The target was a DOG1 domain-containing protein from Fabaceae (possibly just one domain of it).

Target sequence: MTDVNVAAFEEFLHGWMIRQRNYLDDLLSAQQQQQELDDSDRLNLLNRVICHYGQYFEEKSKIAHQNILLLFSPPWFSSLERTFLWVAGFKPGLTFQLVNKTLEDLSENQRQRLSELNQETKRKERELNDELAKVHESMAGPPLVDMIRSHGRVCLSRSFMAEEGTVPSTVKETLENLVTNADALRTETALRVVQILKPAQVLNFFVAVAELQLRIRSLGLDKDAQSGNQGVHSGYLSTPNVVSLMSILDEQDQTAREREYRNAKHVIKAKQKSQTLKMKQIYKVEKM

Starting minibinder: DDDDDEDLEFQFFDNATSIQELLQKEEQKASSSSDDDDDGSRNKVFFYSLRVQYLISKWQDKFLDSDATTDERKDIVKEARDYLDELKKEFQ

The predicted pose of the binder on its target:
Amino acid sequence: MTDVNVAAFEEFLHGWMIRQRNYLDDLLSAQQQQQELDDSDRLNLLNRVICHYGQYFEEKSKIAHQNILLLFSPPWFSSLERTFLWVAGFKPGLTFQLVNKTLEDLSENQRQRLSELNQETKRKERELNDELAKVHESMAGPPLVDMIRSHGRVCLSRSFMAEEGTVPSTVKETLENLVTNADALRTETALRVVQILKPAQVLNFFVAVAELQLRIRSLGLDKDAQSGNQGVHSGYLSTPNVVSLMSILDEQDQTAREREYRNAKHVIKAKQKSQTLKMKQIYKVEKM
Amino acid sequence: DDDDDEDLEFQFFDNATSIQELLQKEEQKASSSSDDDDDGSRNKVFFYSLRVQYLISKWQDKFLDSDATTDERKDIVKEARDYLDELKKEFQ
């Protein structure tokens, strides 16, 4: 059952990534032609991108109902992509760093509204983190930790109450609720951010989001393919210019040229934000 | 323009990615095993995957905080490296 569900989602994700590339191309073309583009055509493209992200959240929801544990150990993501997961998805508060780094034309009113939303979002993130910590405590009590260090296997099977090694249904239900609430926060945050922005700003933001998401996936897949060189991981990252130029986060992009991926260093969080923007379609079309 | 901060950023993400690589390899072992006495192995991998997702996110928040000092970033890089070393011992 798990292998069948994984295969179905991986097939979906493969097609979804192809469409993501195609939408990026469309967004870049629209960005080049903003003054010539009809307002109706621009809004049509933005809505199709939102729908495209909505499709991702629909398939994620199916996997969550079939096997919530897969969302916390997703085989369809590279190791690099997994480093950006928080409660099975992007951390909603990172959206604001992306907006501030990629949009240079925010008005003072927009900045104030984004700042207030950021504070509200961080408060809700802390509430979810507190609940996640309770789950960790229920699974990793002192006897479990000691036995893991001493015996390795035996501790975990007792911790999961598992005569057969299954995670207790109460833990699964708690994780399902956490993911549901985190996804709601992701979608609420994204919808309210997009409502604060003007359509041209949303277009620029979507370009940044797609560029980073595709870049992080490409880098992660490339790095995983090279994972056989365990002893050179730090040397590998510190030596090849491709990796150092691809600096995942922030740096010296004021000089710009070699760092044409300026969007990428601040848009790691935009991958998480693009998942939130998928949920904007849900609210607009009332289907979600 | 701190070369130290840029180097620390690469070190942090290298450590975080290596943690995830280790867990992905252990997931593949557990999922391909038909050995019945390996049920604890799948639960062990899940337990650490859940905890790692929390830890890496917490480290990232602190590392990327604009107010973080170079010494604080060094501490985070070391914490992630120490955790990676601990996981390697757990899955030997």

All structures and binding outcomes here were predicted by computer, and none came from an experiment.

The first design made the change N43H in the binder's second helix, where Asn43 lay against the target's Gly165 and hydrogen-bonded to its backbone. The change was predicted to be harmless, and the start remained the running best. Histidine kept the contact without the hydrogen bond, suggesting that the bond mattered little.

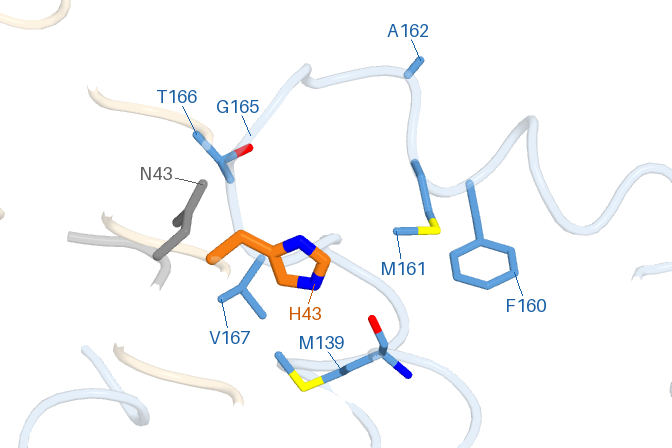
N43H near target Gly165 and Thr166, with the old side chain gray, the new one orange and target residues blue. Here and below, any dashes link polar atoms that lie close in one sampled model; some don't hold up in repeat predictions, and the text doesn't count them.

Next came D39A with L64W, both in the second helix. Asp39 only grazed the target's Gly165, and Leu64 had no lasting contact. Predicted binding was about the same, and neither was kept. Neither new side chain settled against the target, so little was probably at stake.

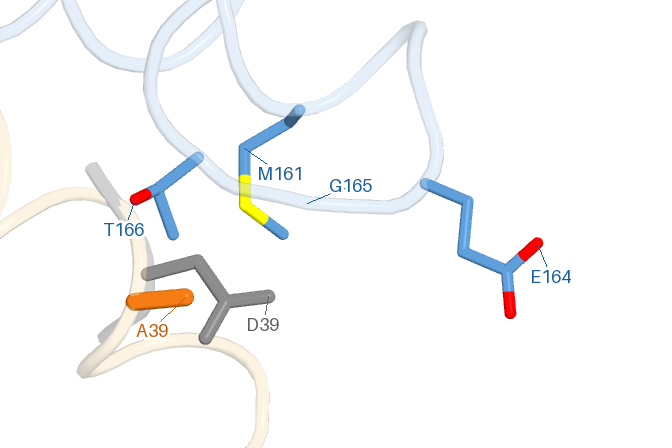
D39A beside target Glu164, Gly165 and Thr166.

E27K and Q53F were tried together. Glu27, in the first helix, hydrogen-bonded to the target's Ser73 and formed a salt bridge with its Arg82. Gln53, in the second, hydrogen-bonded to the target backbone at Val87 and Ala88. Predicted binding was far weaker, and both were dropped. Phe53 gained hydrophobic neighbors, including the target's Phe72 and Trp86, but could not make glutamine's hydrogen bonds. Lys27 gave up the salt bridge, and the binder's Gln20 and Gln24 lost hydrogen bonds too. Either change could have been responsible.

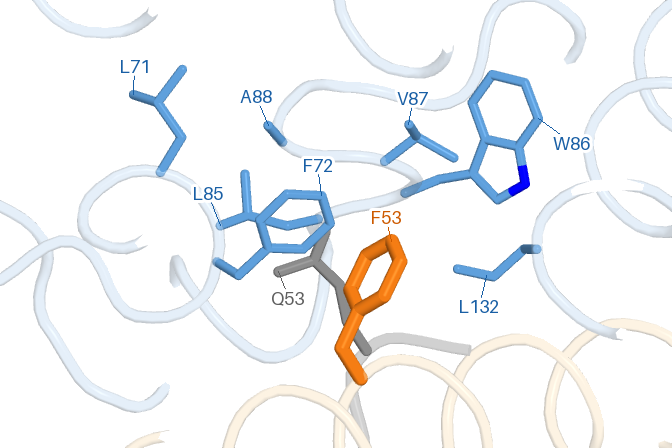
Q53F among target Phe72, Leu85, Trp86 and Val87.

F10M and K44M replaced residues in the first and second helices that had no consistent target contact. The pair made no real difference to predicted binding and was left behind. Met10 reached the target's Val242 and Met44 brushed its Arg158, contacts that were probably too peripheral to count.

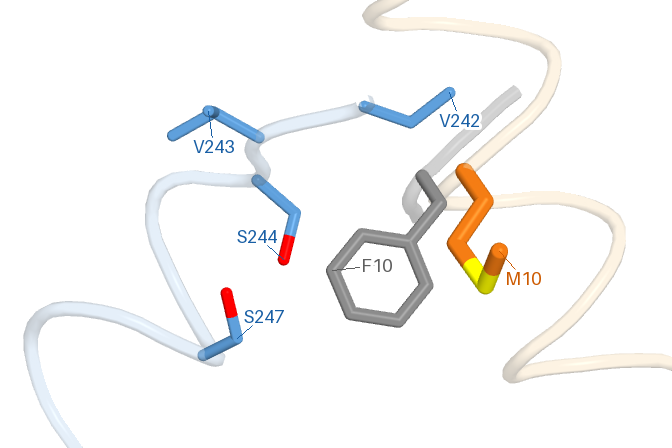
F10M near target Val242 and Val243.

Another design combined Q24E and Q53K. Gln24, in the first helix, hydrogen-bonded to the target's Ser79 and Phe77 backbone, while Gln53 bonded to the backbone at target positions 87 and 88. The pair was computed to be highly unfavorable and was discarded. No reliable bound arrangement emerged, so any explanation is tentative. Glutamate cannot donate hydrogen bonds as glutamine does, and lysine may have brought a charge into largely hydrophobic surroundings.

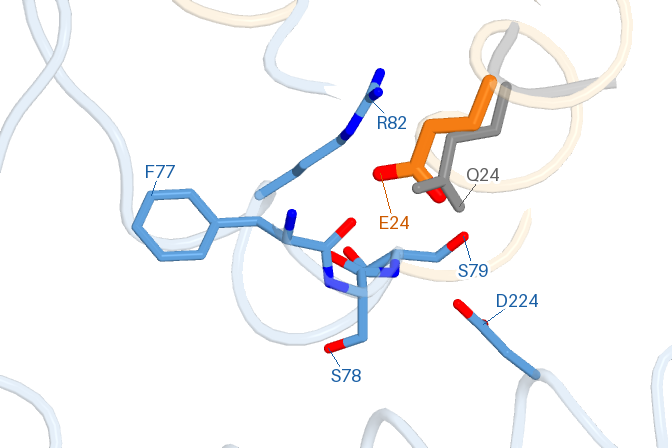
Q24E, laid onto the earlier design's pose, with target Phe77, Ser79 and Arg82.

D61L altered the second-helix aspartate that formed a salt bridge with the target's Lys91. It was predicted to diminish binding and was not kept. Leucine hardly reached the lysine, and the binder's Gln20 lost its bond to the target's Arg82 backbone as the pose moved. Removing the charge pair was the likely cause.

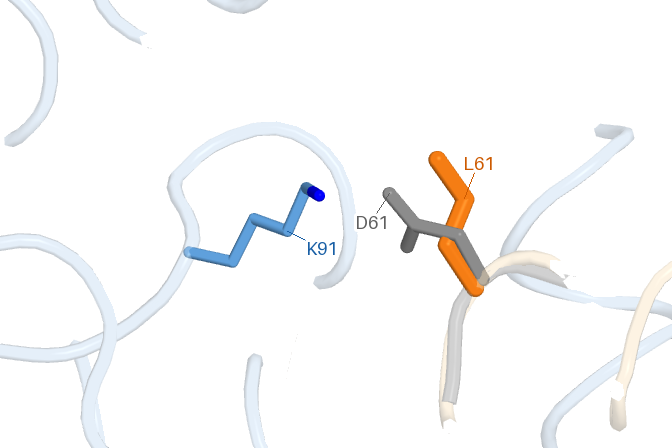
D61L with target Lys91, the old binder laid onto the new pose.

E21P was then paired with N43D. Glu21, in the first helix, bonded through its backbone to the target's Ser79 and formed a salt bridge with its Lys223, while Asn43 rested on the target's Gly165. This design came out far behind in the prediction and was dropped. Asp43 found a hydrogen bond to the target's Val167 backbone, but Pro21 lost both of glutamate's polar links. Proline lacks a backbone NH and strains helices, making it the likelier culprit, though it was never tested alone.

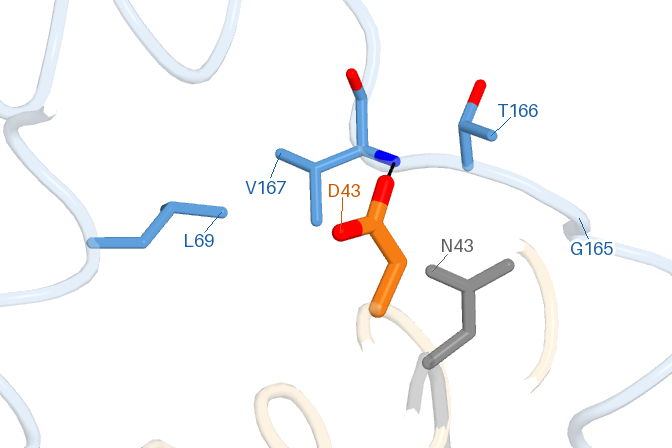
N43D with target Gly165, Thr166 and Val167, the old binder laid onto the new pose.

L50A and Q53L changed neighbors on the second helix. Leu50 nestled among the target's Phe72, Leu132, His136 and Leu175, and Gln53 made its hydrogen bonds to the target backbone. Together they were predicted to be harmful, so the start stayed the running best. Ala50 only skimmed the patch, and Leu53 touched the target's Phe72 and Leu85 without hydrogen bonding. Lost hydrophobic burial and lost polar contacts could both have contributed.

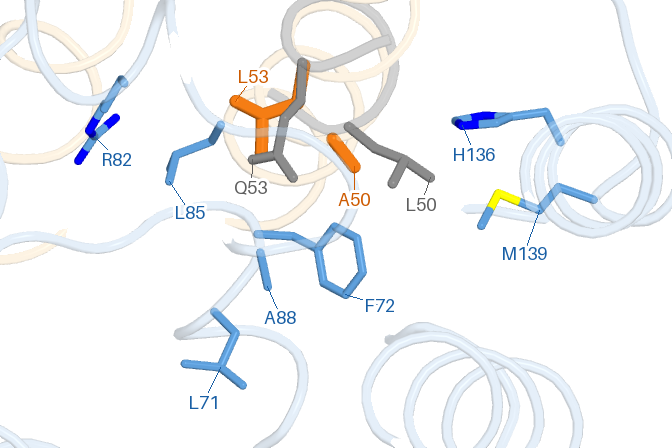
Q53L and L50A near target Phe72, Leu85 and His136.

E21Y replaced the glutamate that contacted the target's Ser79 and Lys223. Predicted binding was stronger, and this became the running best. Tyr21 kept the backbone bond to Ser79, lay against the target's Asp224 and Ser227, and hydrogen-bonded to its Gly228 backbone. The ring's broader contact apparently outweighed the lost salt bridge, and removing a negative charge near Asp224 may also have helped.

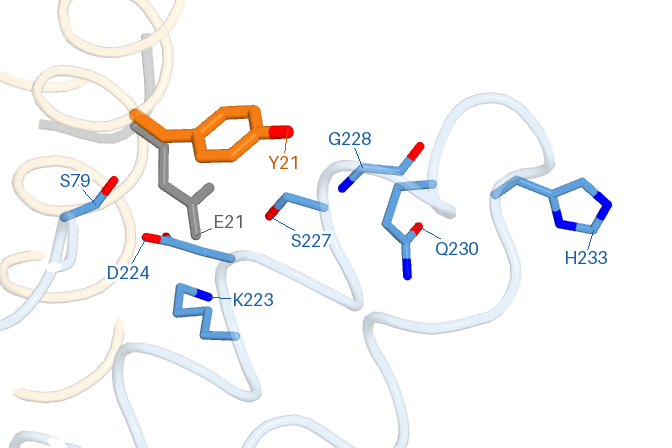
E21Y with target Ser79, Lys223, Asp224, Ser227 and Gly228.

On that background came Y54V and E86L. Tyr54, in the second helix, touched the target's Leu132 and His136, whereas Glu86, in the third, was off the interface. The pair was computed to be neutral and was not adopted. Val54 still met Leu132 and Leu86 made no contact, hinting that a smaller hydrophobic side chain sufficed at 54.

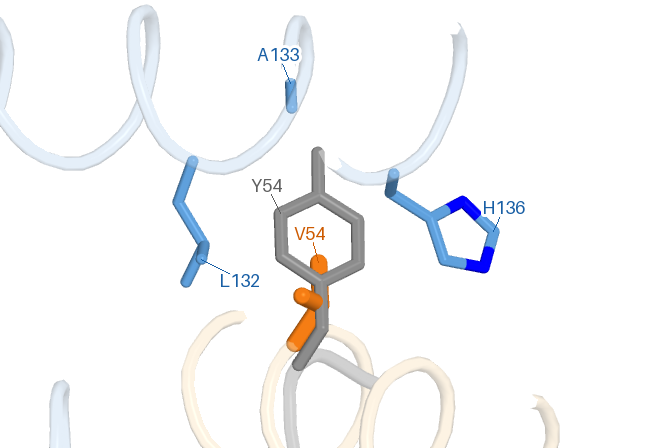
Y54V beside target Leu132, Ala133 and His136.

I56Y enlarged a second-helix residue that sat against the target's Thr83. The change was predicted to diminish binding sharply and was discarded. Tyr56 still touched Thr83, but the pose moved and the binder's Gln20 lost its bond to the target's Arg82 backbone. The ring may have been too bulky, although the contacts alone did not explain so large a drop.

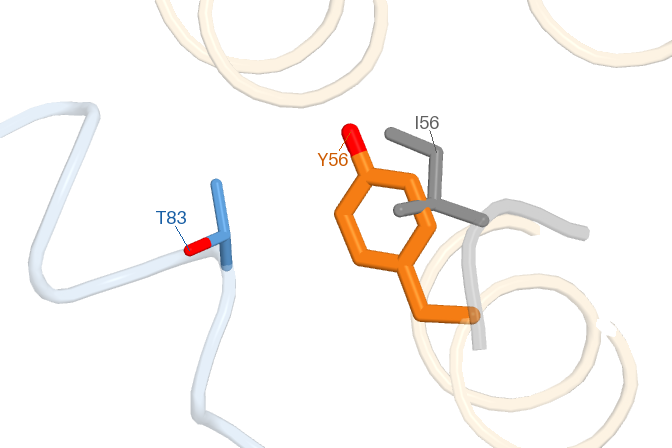
I56Y with target Thr83.

F10A and N43Y followed. In the running best, Phe10 brushed the target's Thr239, Pro240 and Val243, while Asn43 bonded to its Gly165 backbone and touched its Thr166. The pair came out ahead in the prediction and became the running best, with Tyr21 retained. Ala10 made only glancing contact. Tyr43 lay against the target's Met139 and Val167 and hydrogen-bonded to the Met139 backbone, and the binder's Phe47 gained contacts with the target's His136 and Ala140. Tyrosine plausibly extended the hydrophobic interface in a way histidine had not, but its effect was not separated from that of F10A.

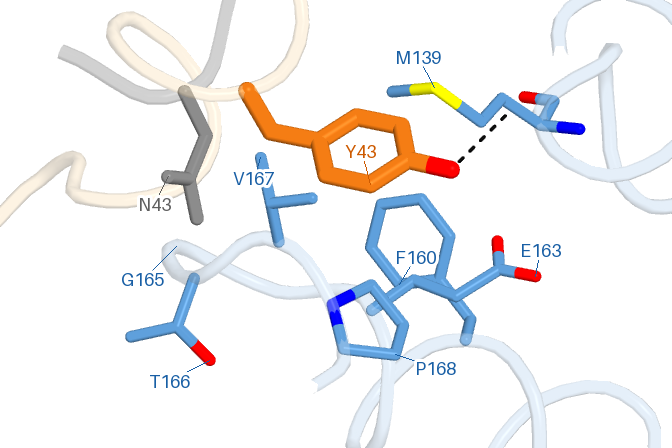
N43Y with target Met139, Gly165, Thr166 and Val167.

F13L and Q20L both lay in the first helix. Phe13 rested on the target's Phe84, and Gln20 hydrogen-bonded to the side chain and backbone of its Arg82. The combination was predicted to be very harmful and was rejected. Leu13 left Phe84 for the target's Val243, while Leu20 kept glutamine's neighbors without its hydrogen bonds. Losing the aromatic contact, the polar anchor or both could account for the result.

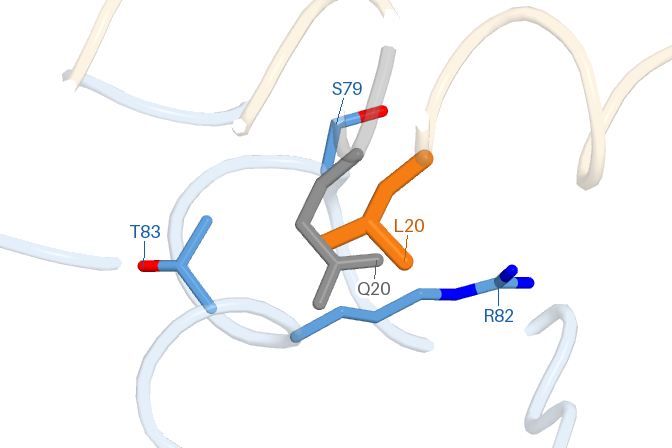
Q20L against target Ser79, Arg82 and Thr83.

L64W was also tried by itself, at a point when Leu64 just reached the target's Gln97. Predicted binding was essentially unchanged, so the running best stood. Trp64 touched and hydrogen-bonded to the target's Asp250, while the binder's Asp61 lost some contact with the target's Lys91. As in the earlier design with this tryptophan, the position seemed to tolerate bulk without benefiting from it.

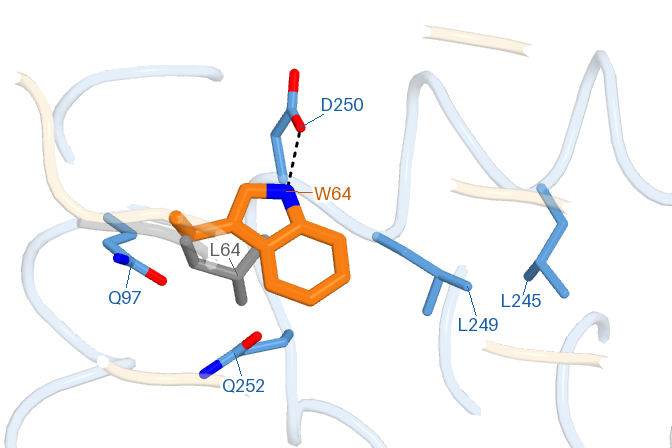
L64W near target Gln97, Leu249 and Asp250.

The best design overall carried F10A, E21Y and N43Y. Its predicted binding was far stronger than the start's, and its interface was modelled with confidence.

Final sequence: DDDDDEDLEAQFFDNATSIQYLLQKEEQKASSSSDDDDDGSRYKVFFYSLRVQYLISKWQDKFLDSDATTDERKDIVKEARDYLDELKKEFQ

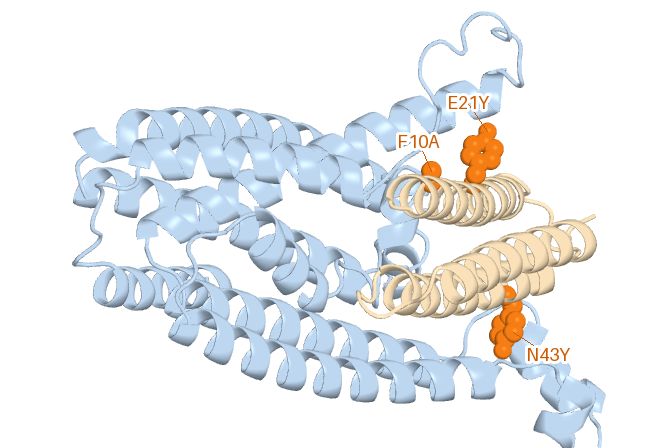
The final complex, with the target pale blue, the binder pale orange and side chains that differ from the start as orange spheres.

The predictions favored a binder with polar anchors on one part of this target and hydrophobic side chains on another. On the first helix, that meant keeping Gln20, Gln24 and Glu27 facing the target's Ser73, Phe77, Ser79 and Arg82, with Phe13 on the target's Phe84. Gln20's bond to the Arg82 backbone disappeared in every weaker design that gave a usable pose, though this may have been a symptom of the binder shifting. At binder position 21, tyrosine was preferred to glutamate.

On the second helix, the best design used Tyr43, Phe46, Phe47 and Leu50 to cover the target's patch around Phe72, Leu132, Met139 and Val167, although Phe46 and Phe47 were never varied. The predictions also favored keeping Gln53 for hydrogen bonds to the target backbone, the compact Ile56 against the target's Thr83, and the acidic Asp61 opposite its Lys91. Binder positions 10, 39, 44, 54, 64 and 86 tolerated the changes tried.

The clearest things to avoid, by these predictions, were a large ring at 56 and a hydrophobic replacement for the charge at 61, each tested alone. Proline at 21, a positive charge at 27, a small residue at 50, a smaller side chain at 13 and replacement of the glutamines at 20, 24 or 53 also looked risky, but each appeared only alongside another change.